Student: The target is a bacterial PPOX class F420-dependent oxidoreductase: MAQMDRPQVDDFLAATRIAKLVTLNADGSPNVVPVWFEWDGAEALVFTTRTSAKVRRIRRDPRVALSVEEGVGVPEAWVSIEGTATVESAGAWSLIERLTPRYYDAVKARETLLSWGQMKDEWVVIRVEPARIRSSAPEG

The starting nanobody is: QLQLVESGGGLVQAGGSMRLSCAASRNIEYYSMGWHRQAPGKQRELVAKIVYEKPYYADSVKGRFTISRDNTKNTVYLQMNSLKVEDTAVYYCAAGGRSGYYRYWGQGTQVTVSS

Where do they meet?

Tutor: The target site spans helix residues Arg6, Pro7 and Asp10, the Trp39 to Ala42 loop, and strand residues including Glu43, Arg127 and Glu129 to Ile133. Numbering is sequential along each chain, without an antibody scheme. All structures and outcomes here are computed, not measured.

Student: What if the binder takes Tyr30 to Thr, Arg98 to Leu and Arg103 to Asp?

Tutor: Tyr30, in CDR1, lies against target Arg6, Arg132 and Ile133 and hydrogen-bonds to Ile133's backbone. In CDR3, Arg98 pairs with target Asp10, and Arg103 sits beside the target's like-charged Arg127. The predicted loss is large, with no reliable pose. Lost packing and pairing may outweigh any relief of repulsion.

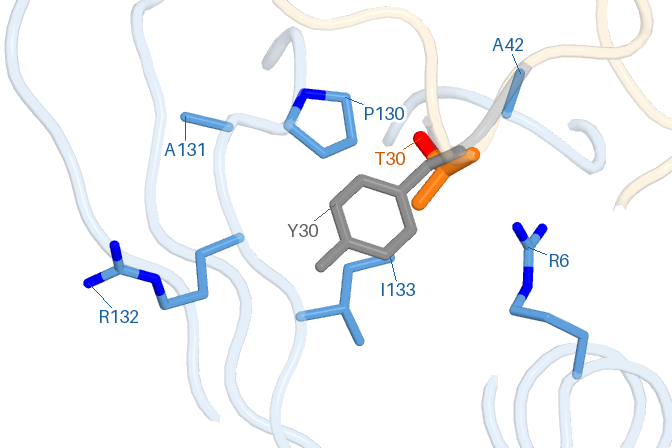
Tyr30 to Thr is overlaid on the lead's pose, old side chain gray and new orange, with target residues including Arg6 and Ile133 blue. Throughout, dashed lines are the polar contacts of just the one model drawn; some don't hold up in repeat predictions, and the text doesn't count them.

Student: And Tyr30 to Leu, Tyr52 to Leu and Gly97 to Tyr?

Tutor: Tyr52, in CDR2, covers target Arg6, Pro7 and Asp10, while Gly97 grazes the target loop. This mutant ranks far lower and has no trustworthy placement. Removing two rings or crowding the loop could be responsible.

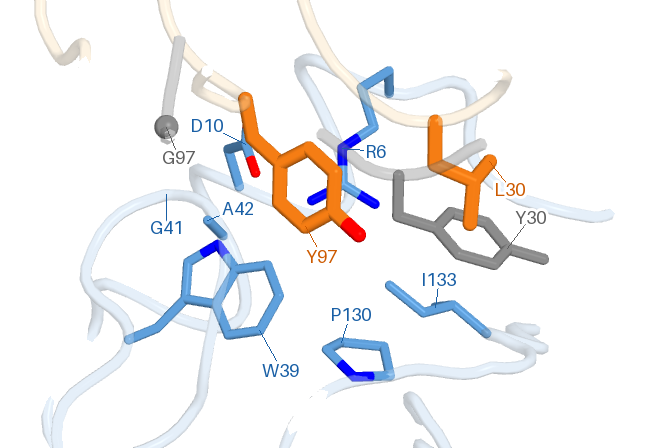
Tyr30 to Leu and Gly97 to Tyr appear with target Arg6, Asp10, Trp39 and Ile133.

Student: Arg26 to Lys with Tyr30 to Leu?

Tutor: Arg26 forms a salt bridge with target Glu129, near Tyr30's patch. The pair underperforms badly in silico. Lysine keeps the charge, so suspicion falls on losing the tyrosine, though neither substitution is isolated.

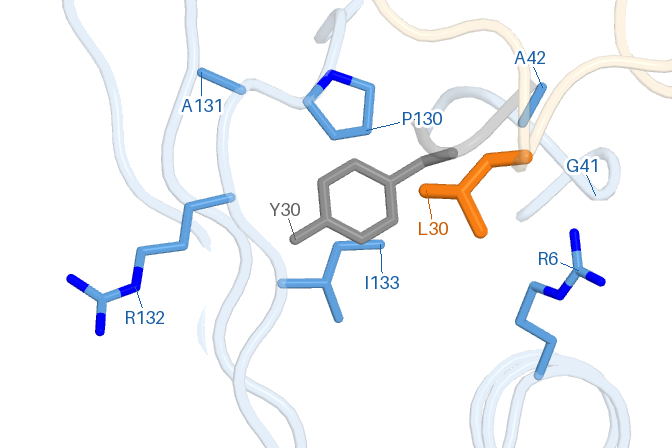
Tyr30 to Leu is shown with target Arg6, Arg132 and Ile133.

Student: Tyr30 to Leu with Tyr104 to Leu?

Tutor: Tyr104, in CDR3, rests against target Glu43 and hydrogen-bonds to it. Binding is predicted to weaken sharply, perhaps because leucine supplies neither a flat ring nor a hydroxyl.

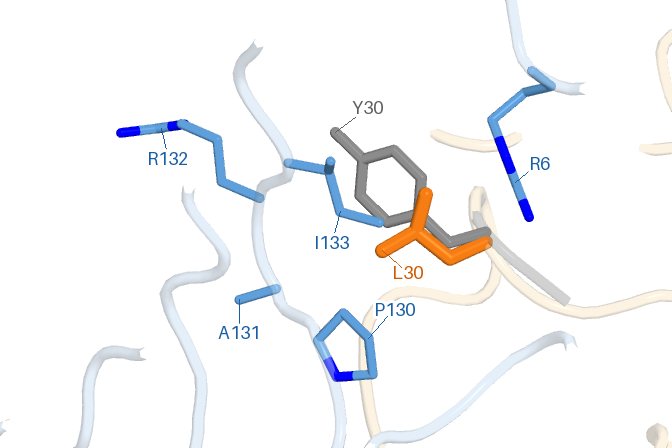
Tyr30 to Leu is overlaid near target Arg6 and Pro130 to Ile133.

Student: How about Arg26 to Asn, Tyr30 to Phe and Arg103 to Gln?

Tutor: The originals reach target Glu129, Ile133 and Arg127, respectively. The mutant ranks far lower, its pose uncertain. Phenylalanine keeps the ring, but the missing hydroxyl or Arg26's lost charge may matter.

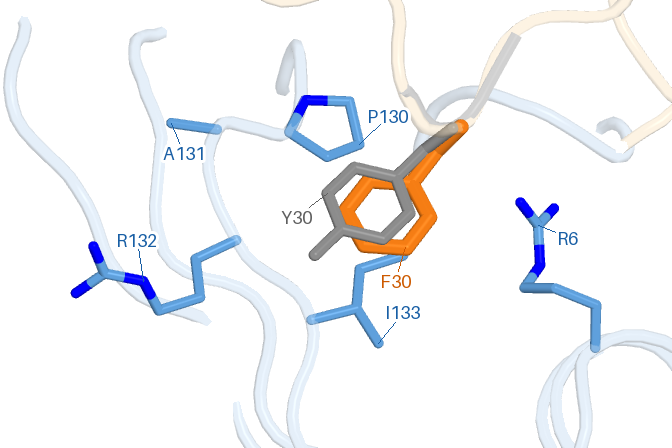
Tyr30 to Phe is superimposed beside target Arg6, Arg132 and Ile133.

Student: Tyr31 to Phe, Arg98 to Lys and Tyr104 to Phe?

Tutor: Both tyrosines hydrogen-bond to target Glu43, and Arg98 pairs with target Asp10. A large predicted loss follows. These substitutions look conservative, yet they remove two hydrogen-bond donors to one carboxylate, a plausible cause.

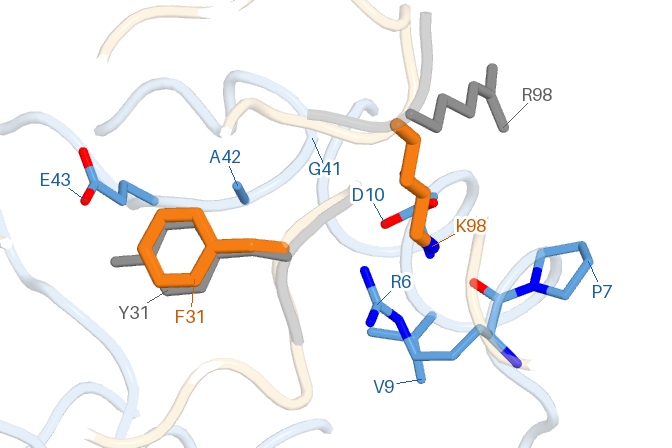
Arg98 to Lys and Tyr31 to Phe are overlaid near target Asp10, Ala42 and Glu43.

Student: Tyr102 to Phe alone?

Tutor: This CDR3 residue has no lasting target contact. The ranking is essentially unchanged, so the starting design remains the current lead. Phenylalanine makes no lasting contact either, suggesting a dispensable hydroxyl, although binder Tyr30 loses its packing against target Arg6.

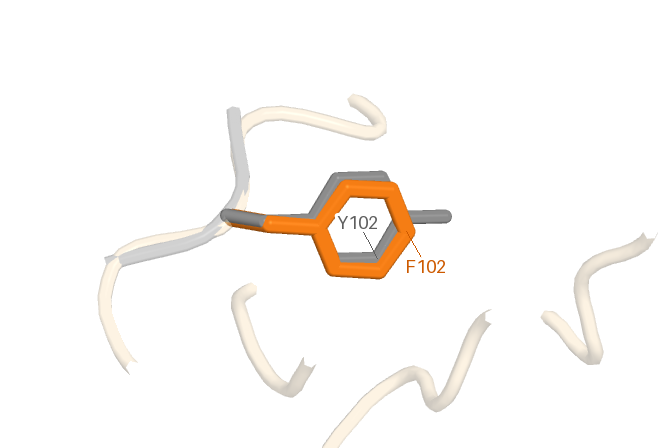
Tyr102 to Phe is shown with no target residue close enough to draw.

Student: Glu29 to Tyr, Tyr52 to Trp and Tyr104 to Thr?

Tutor: Glu29 brushes target Arg6, Tyr52 covers the target helix, and Tyr104 holds target Glu43. This mutant underperforms heavily in silico. Larger rings may fit the helix poorly, and threonine may fall short of the glutamate.

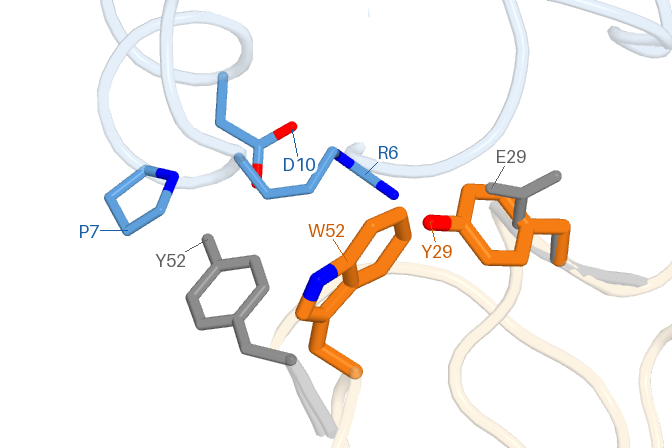
Tyr52 to Trp and Glu29 to Tyr are superimposed beside target Arg6, Pro7 and Asp10.

Student: Tyr30 to Lys with Arg103 to Met?

Tutor: Tyr30 touches target Arg6 and Arg132, and Arg103 touches target Arg127. The predicted loss is again large. No dependable pose emerges, but lysine would plausibly be repelled by the two arginines.

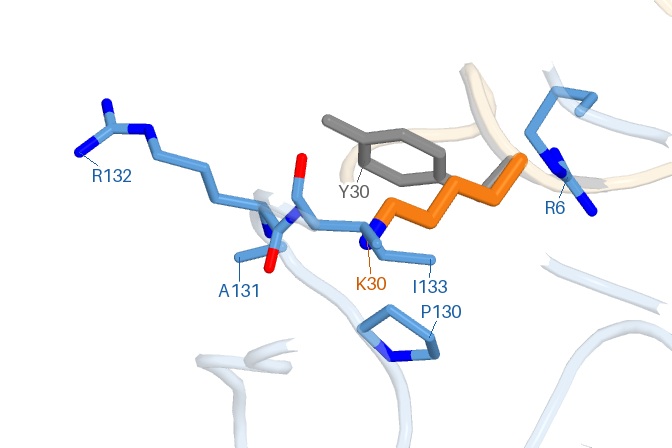
Tyr30 to Lys is overlaid near target Arg6, Arg132 and Ile133.

Student: What about just Tyr31 to His?

Tutor: Tyr31 lies against target Ala42 and Glu43, hydrogen-bonding to the latter. This substitution alone is predicted to weaken binding greatly, leaving no reliable pose. Histidine is aromatic and polar but shorter, so reach probably matters.

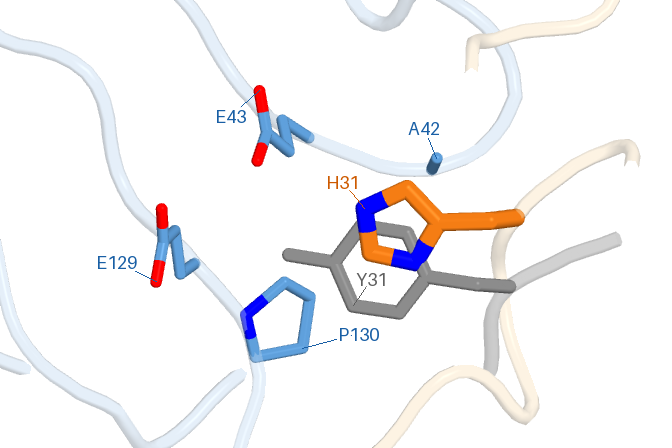
Tyr31 to His appears with target Ala42, Glu43, Glu129 and Pro130.

Student: Tyr31 to Thr, Gly97 to His and Tyr104 to Thr?

Tutor: The tyrosines share target Glu43, and Gly97 skims the target loop. The mutant ranks far lower. Threonine's hydroxyl likely sits too near the backbone to replace tyrosine's, and histidine may crowd the loop.

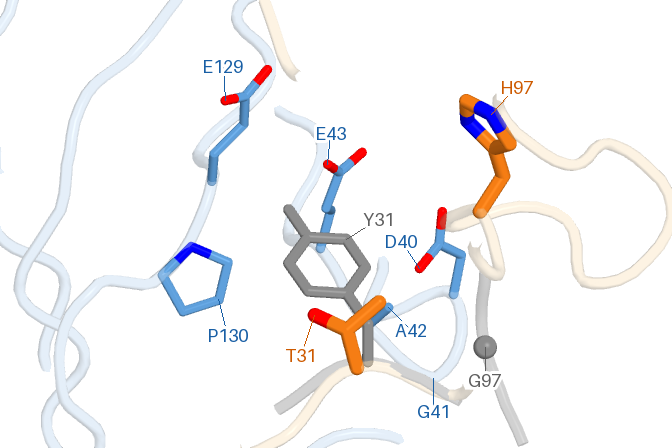
Tyr31 to Thr and Gly97 to His are overlaid beside target Asp40 to Glu43.

Student: Asn27 to Val, Glu53 to Asp and Ser99 to Thr?

Tutor: Asn27, in CDR1, hydrogen-bonds to target Ala131's backbone, while the others make no lasting contact. This mutant outperforms the start in silico and becomes the current lead. Val27 now nestles against that alanine. The nonpolar match may help, but credit cannot be divided among the three.

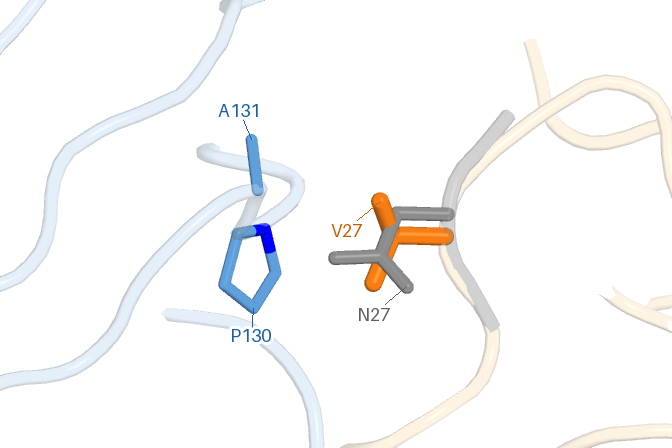
Asn27 to Val is shown with target Pro130 and Ala131.

Student: On that lead, Tyr31 to Gln, Gly96 to Ile and Arg98 to Trp?

Tutor: Tyr31 holds target Glu43, Gly96 grazes target Ala42, and Arg98 here lies against target Asp10 while pairing with Asp11. The predicted loss is large. A missing ring, lost charge or added bulk could each contribute.

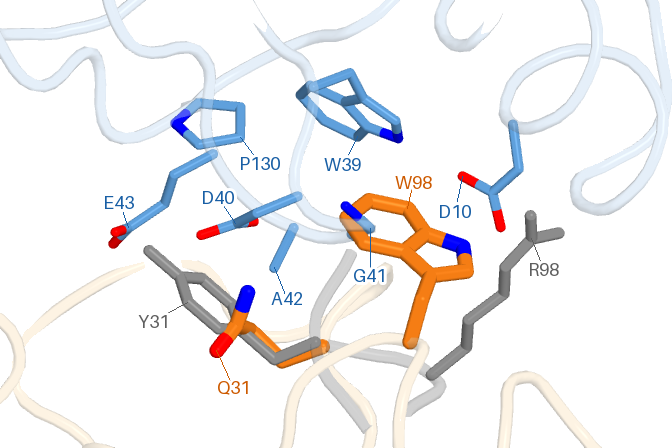
Arg98 to Trp and Tyr31 to Gln are superimposed near target Asp10, Trp39 and Glu43.

Student: Tyr52 to Val by itself?

Tutor: Tyr52 spans target Arg6, Pro7 and Asp10, hydrogen-bonding to the aspartate. The mutant ranks far lower, without a credible pose. Valine presumably covers too little of the helix, and it cannot make that bond.

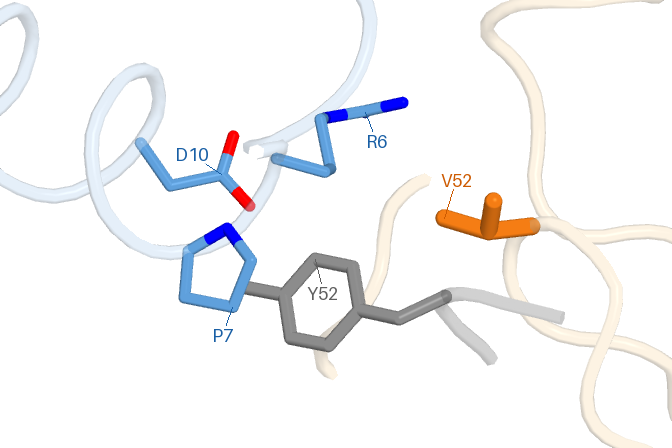
Tyr52 to Val appears with target Arg6, Pro7 and Asp10.

Student: Tyr56 to Asn with Tyr101 to Gly?

Tutor: Neither tyrosine, in CDR2 and CDR3 respectively, consistently touches the target. The result is a predicted gain, and both substitutions join the current lead. The replacements make no lasting contacts either, so contacts do not explain it.

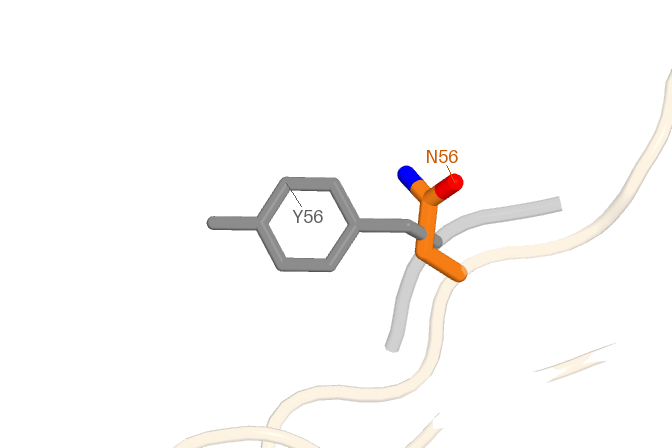
Tyr56 to Asn is shown with no target residue within drawing range.

Student: Arg26 to His with Tyr30 to Lys?

Tutor: Arg26 now bonds to target Thr84 as well as Glu129, and Tyr30's patch includes target Pro130. Binding is predicted to weaken severely. Mostly neutral histidine probably forfeits the salt bridge, while lysine again brings positive charge toward the target's arginines.

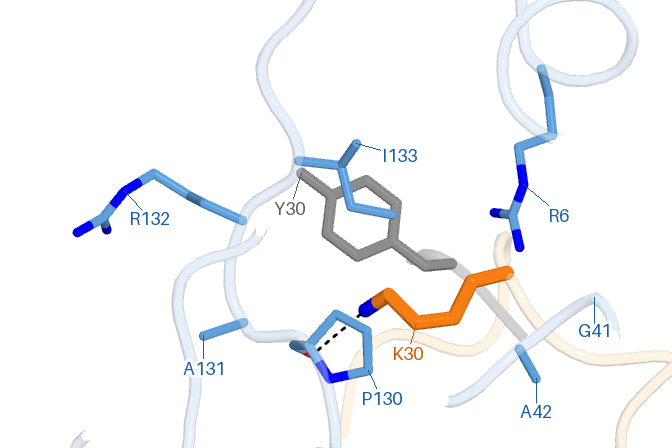
Tyr30 to Lys appears with target Arg6, Pro130, Arg132 and Ile133.

Student: And Gly100 to Ser?

Tutor: Gly100, in CDR3, has no persistent target contact. The mutant ranks higher and becomes the current lead. Ser100 touches and hydrogen-bonds to target Asp40. Binder Thr99 gains hydrogen bonds to that aspartate's backbone, and binder Tyr104 gains one to target Glu129. A small donor may help settle CDR3 against the loop.

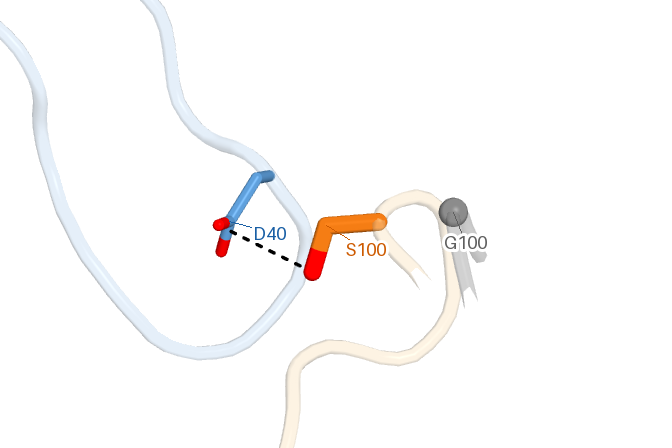
Gly100 to Ser is shown with target Asp40.

Student: Which design is best overall?

Tutor: This one, which ranks far above the start, with moderate confidence in its predicted interface: QLQLVESGGGLVQAGGSMRLSCAASRVIEYYSMGWHRQAPGKQRELVAKIVYDKPNYADSVKGRFTISRDNTKNTVYLQMNSLKVEDTAVYYCAAGGRTSGYRYWGQGTQVTVSS

It carries Asn27 to Val, Glu53 to Asp, Tyr56 to Asn, Ser99 to Thr, Gly100 to Ser and Tyr101 to Gly.

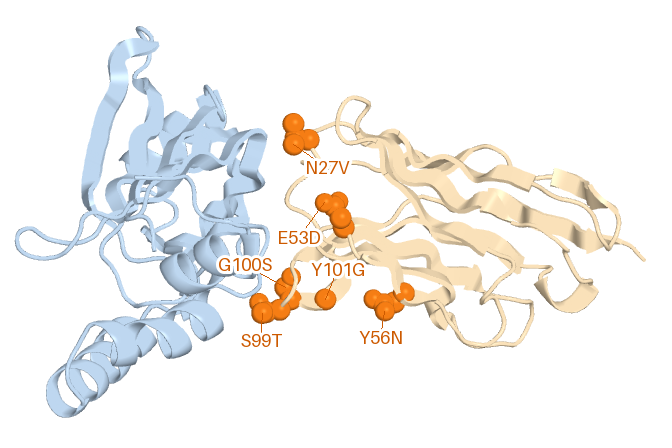
The final complex shows the target pale blue, the binder pale orange, and side chains differing from the start as orange spheres.

Student: So what does this target want from a binder?

Tutor: The predictions favor tyrosines that both pack and hydrogen-bond: binder Tyr31 at target Glu43, and binder Tyr52 at the target helix and its Asp10. Single substitutions support both. Binder Tyr30, against target Arg132 and Ile133, and Tyr104, against target Glu43, look important too, although they only ever change alongside other residues. The same caution applies to binder Arg26 and Arg98, which pair with target Glu129 and Asp10.

The predictions also favor a small hydrogen-bond donor at binder position 100, facing target Asp40, and possibly a compact nonpolar residue at 27. They argue against shortening the contacting tyrosines and, less directly, against removing their hydroxyls, placing positive charge at binder position 30, or adding bulk at binder Gly96 and Gly97.